# Fitting a nanobody to a Leuconostoc DUF1642 protein

The site on this DUF1642 domain-containing protein from Leuconostoc posed a problem of mixed chemistry. Its helices exposed hydrophobic side chains among many glutamates, beside a polar loop, so a binder had to cover nonpolar surface while leaving charged groups a partner or access to water.

Target sequence: MKFTEEHFNKLVMLQEKEYPNNVYSSSKSGYNNIDEALKKYDLELYRFVEDNDLENQVVALMNLETREWAYDKFVEKEKRYIWKLNGLYLVKSTGDGSIFFGSHDASMALSTSQVMEWGYNPKMFDREEMQ

Starting nanobody: QVQLVESGGGLVQAGDSLRVSCAGSGFTFSFYYFGWFRQAPGKEREFVASISRDGDTNYADSVRGRFTISRDNAESMMYLQMNSLKPEDTAVYYCAARLWDNGLASKPSNYQYWGQGTQVTVSS

This is the structural model for those sequences.
């Protein structure tokens, strides 16, 4: 079972807020403190971790020394696609980062999450997988 | 603890070049998206440039073609090369960091961490 990128970002923020030096501070119930902090911070993510026995993976993702290895191993990277509708393509603005319709030459690979965040229905589009 | 520290500001003449730098510490630099913002006295903080974790760049229209943003993940550094400087570029320049790429890069409220700024002054 893999974490999403949203799960990963939440764990990074939790570590930076609650464990600014690192999650492996030596003493005093390190693992128990992480469980309690996660539960308070994001109950849905806590339940996902508990239901799938991912506690060790959470620690690895929150630890600054193991984070990059754990990200590569336990986080599912969102696939990106070229999104086409009626001869137009979704593009990302170079100015403000907004997503809008443009030409194929300006098109870029976007994830389903990015498309949905900007209010588009992914089911209305033809899409091409990026390698 | 997360820190962003700008450096390289100063006083220059119109038409000169200047490079400002942003050093990051206390976080995993390579996972972050970065931006440069600037604020002139009495004005709101405005977007200058942004760079994605994959190196994709964006620029405000007022600086496009003159400024170049870059990053060095190995050194945990971000840079802004400013060429053909104008008096209207005079401002405090701030670097900023965000973990999410699901909002406008030009919107300051989308950034979690900020430096304290470096002054750039361009005389005519």
């Amino acid at each position: 079972m893999k974490f999403t990128e949203e799960h990963f970002n939440k764990l990074v923020m939790l570590q930076e807020k609650e464990y600014p030096n690192n999650v492996y501070s030596s003493s005093k119930s390190g693992y128990n403190n992480i469980d309690e902090a996660l539960k308070k911070y994001d109950l849905e993510l806590y339940r996902f971790v508990e239901d799938n026995d991912l506690e060790n993976q959470v620690v690895a993702l929150m630890n600054l020394e193991t984070r990059e290895w754990a990200y590569d191993k336990f986080v599912e990277k969102e696939k990106r696609y070229i999104w086409k509708l009626n001869g137009l393509y979704l593009v990302k603005s170079t100015g403000d980062g907004s997503i809008f319709f443009g030409s194929h030459d300006a098109s870029m690979a976007l994830s389903t999450s990015q498309v949905m965040e900007w209010g588009y229905n992914p089911k209305m589009f033809d899409r091409e997988e990026m390698q | 603890q997360v820190q962003l520290v700008e450096s390289g500001g100063g006083l220059v003449q119109a038409g000169d070049s200047l490079r400002v730098s942003c050093a990051g510490s206390g976080f995993t630099f390579s996972f972050y998206y970065f931006g440069w913002f600037r604020q002139a006295p009495g004005k709101e903080r405005e977007f200058v440039a942004s760079i994605s974790r994959d190196g994709d760049t964006n620029y405000a229209d007022s600086v496009r073609g003159r400024f170049t943003i870059s990053r060095d993940n190995a050194e945990s550094m971000m840079y802004l090369q400013m060429n053909s400087l104008k008096p209207e570029d005079t401002a405090v320049y701030y670097c900023a960091a965000r973990l999410w790429d699901n909002g406008l890069a030009s919107k300051p409220s989308n950034y979690q961490y900020w430096g304290q700024g470096t002054q750039v002054t361009v005389s005519s």

All structures and effects described here came from computational prediction, and none was confirmed by experiment. Residues are numbered sequentially along each chain, without an antibody scheme.

Initially, the binder's CDR1 rested Phe31 against target Phe8, Arg67, Glu68 and Tyr71. Its CDR3 laid Leu99 and Trp100 across target Asn9 and Met13, set Leu104 between the target's Asp96 loop and Trp118, and hydrogen-bonded through Tyr113 to target Glu16. Each design was made from, and compared with, the best one so far, called the parent.

1. F27N/W100Q was predicted to destabilize the complex severely. In the parent, binder Trp100 hydrogen-bonded to target Glu6 and covered Asn9 and Met13, whereas Phe27 in CDR1 only grazed target Glu16. The variant could not be placed reliably. Losing the broad indole ring was a plausible cause, but the two mutations were not separated.

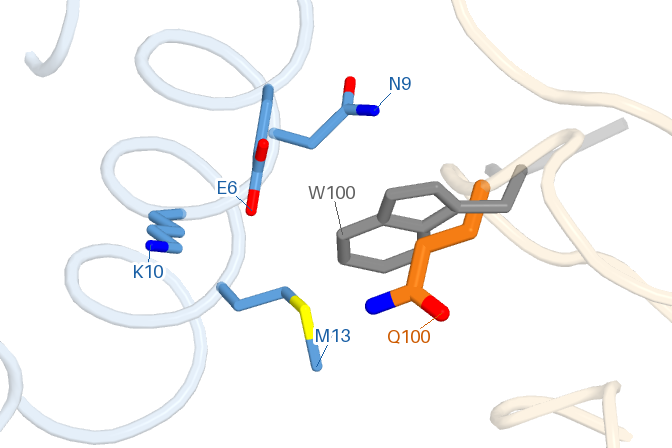
W100Q is shown near target Glu6, Asn9 and Met13, with the old side chain gray, the new one orange and target residues blue. In every panel, a dashed line is a polar contact in that particular model; only those that persist from model to model count as bonds in the text.

2. L104P made the modelled interaction much stronger. The CDR3 leucine had touched target Asp96, Gly97, Ser98 and Trp118, and proline kept only Trp118. Binder Asp101 gained a backbone hydrogen bond with Trp118, while hydrogen bonds to target Thr94 and Gln114 disappeared. Because proline restricts backbone rotation, a better-set loop may have outweighed the lost contacts. This design became the parent.

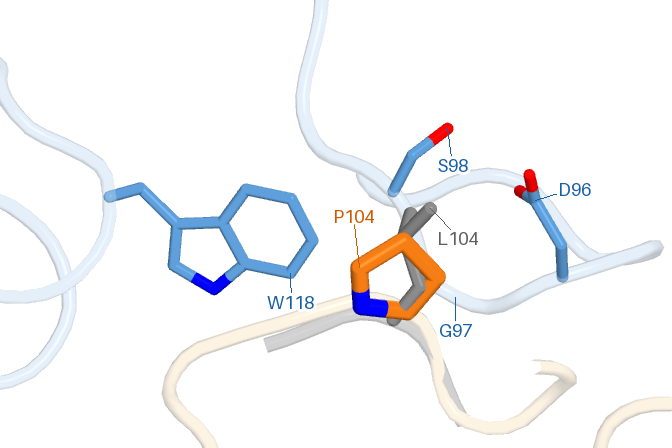
L104P is shown with target Asp96, Gly97, Ser98 and Trp118.

3. The F31V/W100L/P104D design was far less likely to bind, by the model. It shrank the aromatic residues facing target Phe8 and Met13 and put a carboxylate where proline had met target Trp118. No dependable structure emerged, and any of the three mutations could have been responsible.

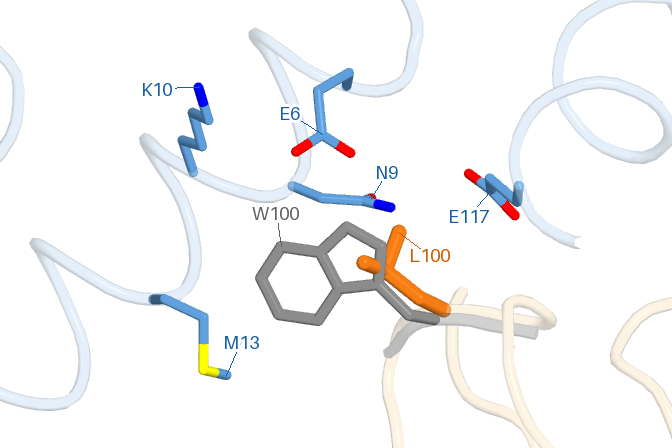
W100L is overlaid on the parent's pose, near target Glu6, Asn9 and Met13.

4. N102H/G103L/A105P was predicted to improve binding. Within CDR3, Asn102 had touched only target Glu117, whereas histidine also reached Ser113 and Gln114. Position 103 went from grazing target Trp118 to grazing Glu117. Pro105 exchanged alanine's backbone hydrogen bond with target Asp96 for packing against Asp96 and Gly97, and binder Asp101 moved its salt bridge from target Lys92 to Arg80. Wider coverage and a stiffer loop may both have helped, and all three mutations were carried forward.

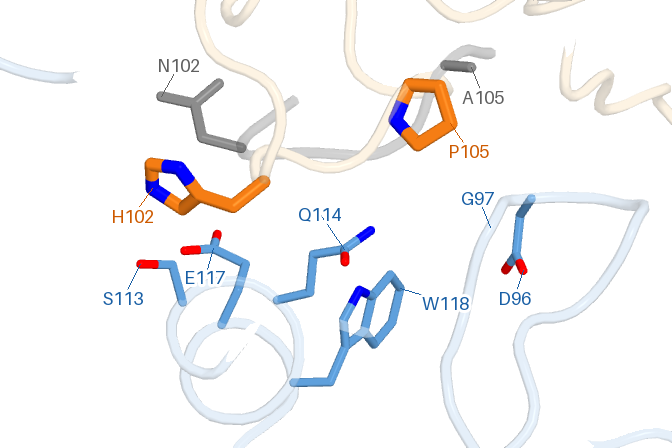
N102H and A105P appear with target Asp96, Gly97, Ser113, Gln114 and Glu117.

5. W100N was predicted to be deleterious. Asparagine only brushed target Asn9, giving up tryptophan's hydrogen bond to Glu6 and its packing against that helix. This single mutation suggested that a hydrogen-bond donor alone was insufficient here, and that the indole's reach and flat surface mattered.

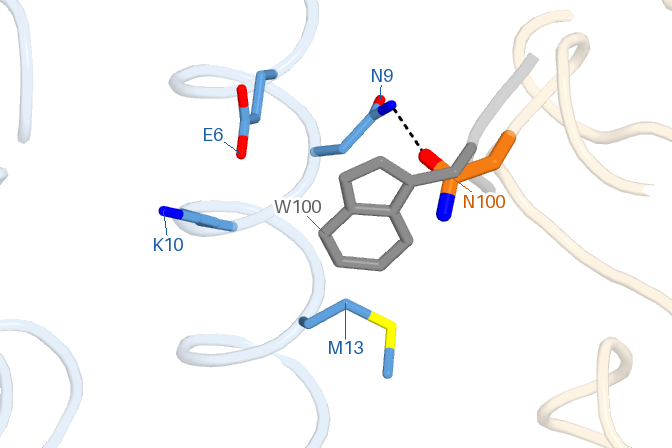
W100N is shown beside target Glu6, Asn9, Lys10 and Met13.

6. With L99F/Y113D, the modelled interaction became much weaker. Binder Leu99 had fitted against target Asn9, Val12 and Met13, and binder Tyr113 had hydrogen-bonded to target Glu16. Phenylalanine may have crowded the helix, or aspartate may have repelled Glu16, but the variant's placement was too uncertain to tell.

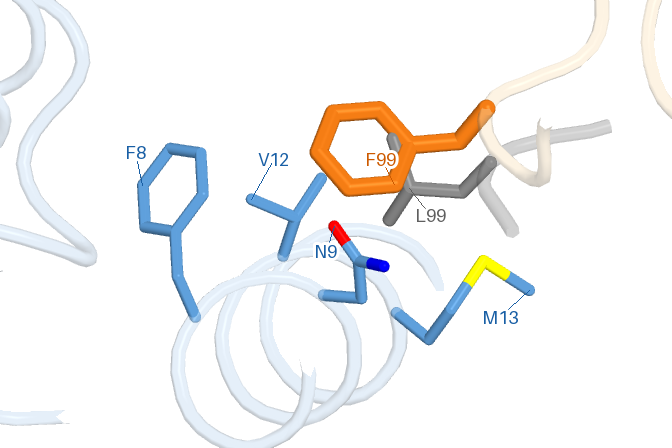
L99F appears with target Phe8, Asn9, Val12 and Met13.

7. F31M/Y59T/P105I was predicted to impair binding greatly. All three CDRs changed: Phe31 had faced target Phe8 and Tyr71, Tyr59 had paired its backbone with target Thr94, and Pro105 had lain against target Asp96 and Gly97. Without a trustworthy model of the new complex, the loss could not be traced to one contact.

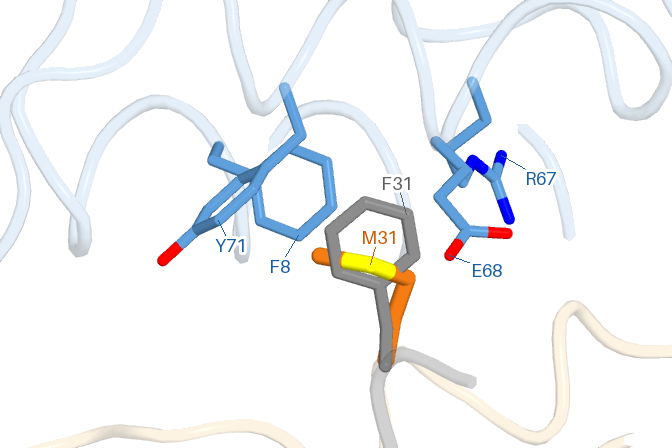
F31M is shown among target Phe8, Arg67, Glu68 and Tyr71.

8. F31L/Y113R was predicted to stabilize the complex. Binder Leu31 kept phenylalanine's contacts with target Phe8, Arg67 and Tyr71, though not Glu68. Binder Arg113 still lay against target Met13 and Glu16 and replaced tyrosine's hydrogen bond to Glu16 with a salt bridge. Elsewhere, binder Leu99 gained a backbone hydrogen bond to target Asn9, and binder Thr28 lost its bond to target Arg67. Charge pairing was a reasonable explanation, although neither mutation was tested alone. Both entered the parent.

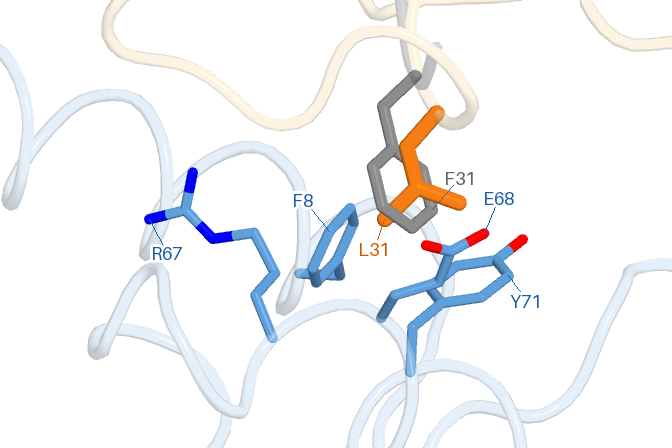
F31L is shown among target Phe8, Arg67, Glu68 and Tyr71.

9. F27L/T28A/S106I was predicted to be strongly deleterious. In CDR1, Leu27 lost phenylalanine's already faint target contacts, and Ala28 kept little of threonine's packing against target Glu68. In CDR3, Ile106 still touched target Asp96 but lacked the serine hydroxyl that had bonded to its backbone. These small losses may have added up.

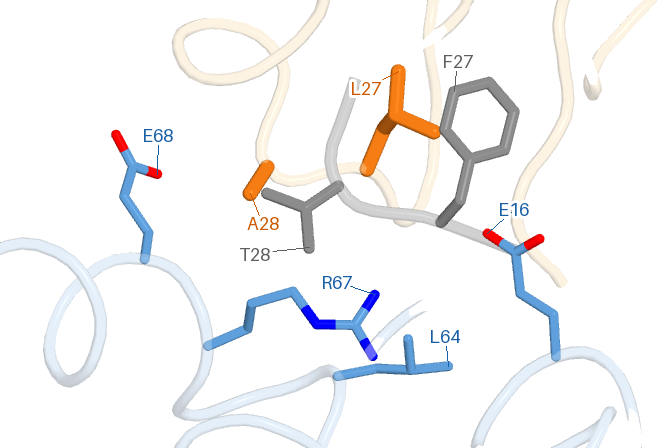
F27L and T28A appear with target Glu16, Leu64, Arg67 and Glu68.

10. F27Y/L31S/P105L left the nanobody much less likely to bind, by the model. No reliable arrangement was found. Serine offered little to replace binder Leu31 against target Phe8 and Tyr71, and Leu105 lacked proline's constraint beside target Asp96. Either might have hurt, as might the hydroxyl added at binder position 27.

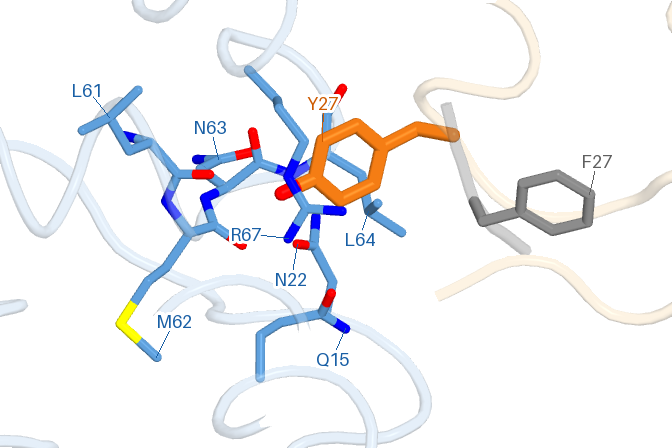
F27Y is overlaid on the parent's pose, near target Gln15, Leu64 and Arg67.

11. P104V/S106N/R113Y weakened the modelled interaction sharply. Binder Val104 retained target Trp118 but lost proline's contact with Glu117, and binder Asn106 lost the hydrogen bond to the target's Asp96 backbone. Restoring tyrosine turned the salt bridge with target Glu16 back into a hydrogen bond. Each mutation gave something up, so none could be singled out.

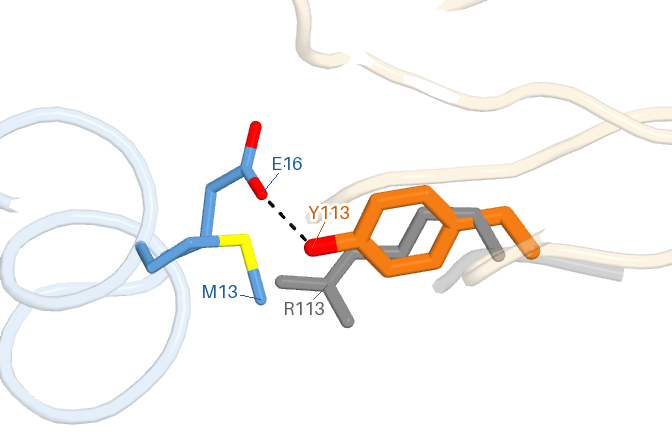
R113Y is shown with target Met13 and Glu16.

12. S30N was predicted to be roughly neutral. Serine and asparagine at this CDR1 position both hydrogen-bonded to target Glu68, which suggested that either small polar side chain could serve. The parent kept serine.

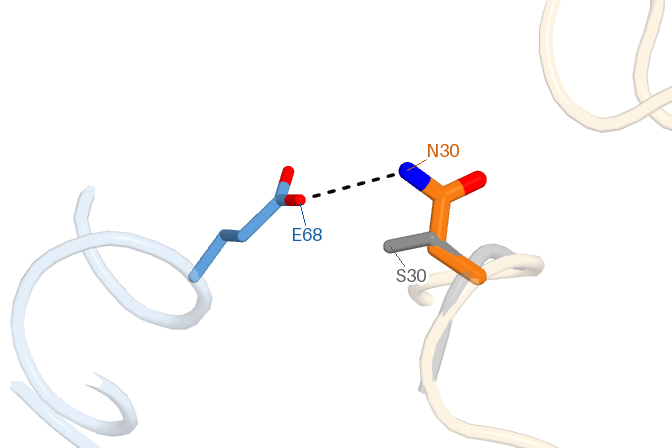
S30N is shown beside target Glu68.

13. G26E/S30D/L103K was predicted to destabilize the complex greatly. Binder Gly26 had skimmed target Leu64, Ser30 had bonded to target Glu68, and Leu103 had leaned on target Glu117. The variant could not be positioned with confidence. Two new CDR1 carboxylates may have been repelled by Glu68, outweighing any attraction between the lysine and Glu117.

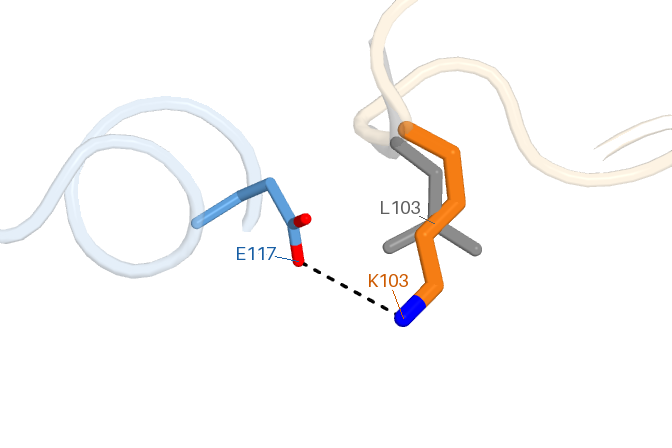
L103K is shown beside target Glu117.

14. P105A was predicted to impair binding severely. Proline had rested against target Asp96 and Gly97, and the reversion gave no credible complex. Yet alanine had been accommodated here before design 4. Proline's constraint therefore seemed to matter in the context of later mutations, perhaps because CDR3 now carried His102 and Leu103.

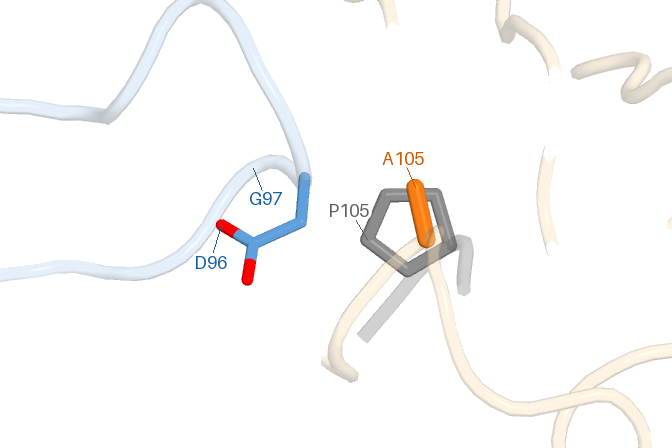
P105A appears with target Asp96 and Gly97.

15. T28H made the modelled interaction far weaker. Histidine kept threonine's packing against target Glu68 and even added a hydrogen bond to it. However, binder Ser30 lost its own bond to Glu68, binder Leu31 left target Arg67, and binder Gln1 lost its backbone pairing with target Pro20. The bulky ring probably gained its bond by displacing its neighbours.

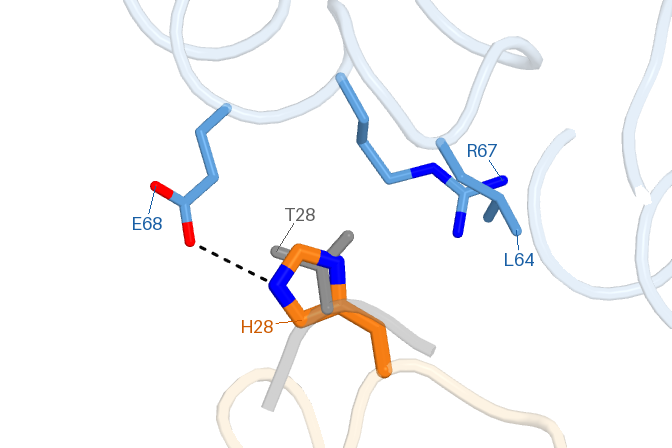
T28H is shown with target Leu64, Arg67 and Glu68.

16. L99N was predicted to be highly deleterious. Leucine had covered target Asn9, Val12 and Met13, whereas asparagine hydrogen-bonded with target Val12, Gln15 and Arg67. Meanwhile, binder Trp100 lost target Glu6 and Met13, and binder Arg53 lost its salt bridge to target Glu5. Placing an amide on a hydrophobic patch apparently shifted the binder, at a cost that the new bonds did not repay.

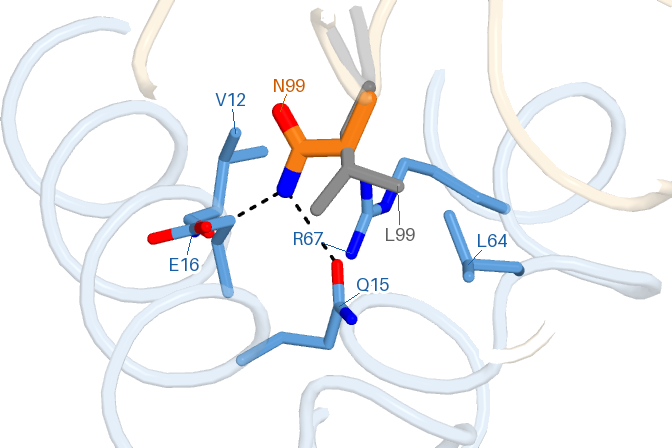
L99N is shown with the parent laid onto the new pose, near target Val12, Gln15 and Arg67.

Design 8 was the best overall. It carried F31L/N102H/G103L/L104P/A105P/Y113R, had a confidently modelled interface, and was predicted to bind far better than the starting nanobody.

Final sequence: QVQLVESGGGLVQAGDSLRVSCAGSGFTFSLYYFGWFRQAPGKEREFVASISRDGDTNYADSVRGRFTISRDNAESMMYLQMNSLKPEDTAVYYCAARLWDHLPPSKPSNYQRWGQGTQVTVSS

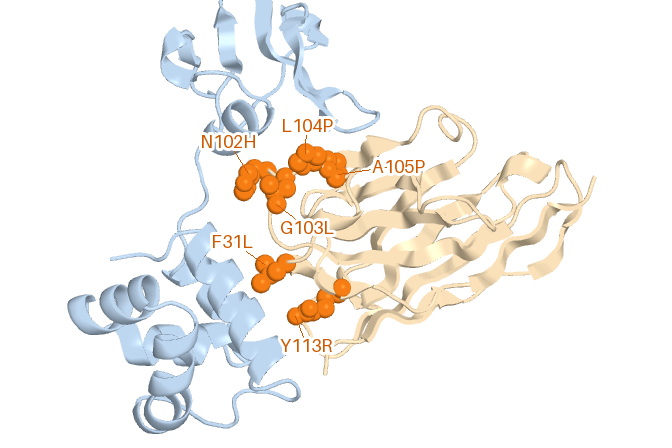
The final complex is shown with the target pale blue, the binder pale orange and side chains that differ from the start as orange spheres.

The predictions favored a binder that covered the target's Asn9, Val12 and Met13 with hydrophobic side chains: leucine at 99 and tryptophan at 100, which also reached target Glu6. They favored prolines at 104 and 105, facing target Trp118 and the Asp96 loop. Single mutations supported all four choices. Evidence for leucine at 31 against target Phe8 and Tyr71, arginine at 113 opposite target Glu16, histidine at 102 and serine at 106 came only from combinations.

Near target Glu68, the predictions favored compact polar residues, with threonine at 28 and serine or asparagine at 30. They disfavored a bulky ring at 28, polar amides at 99 or 100 and, less certainly, new acidic residues facing the target's glutamates. An added hydrogen bond was no advantage when the surrounding contacts were lost with it.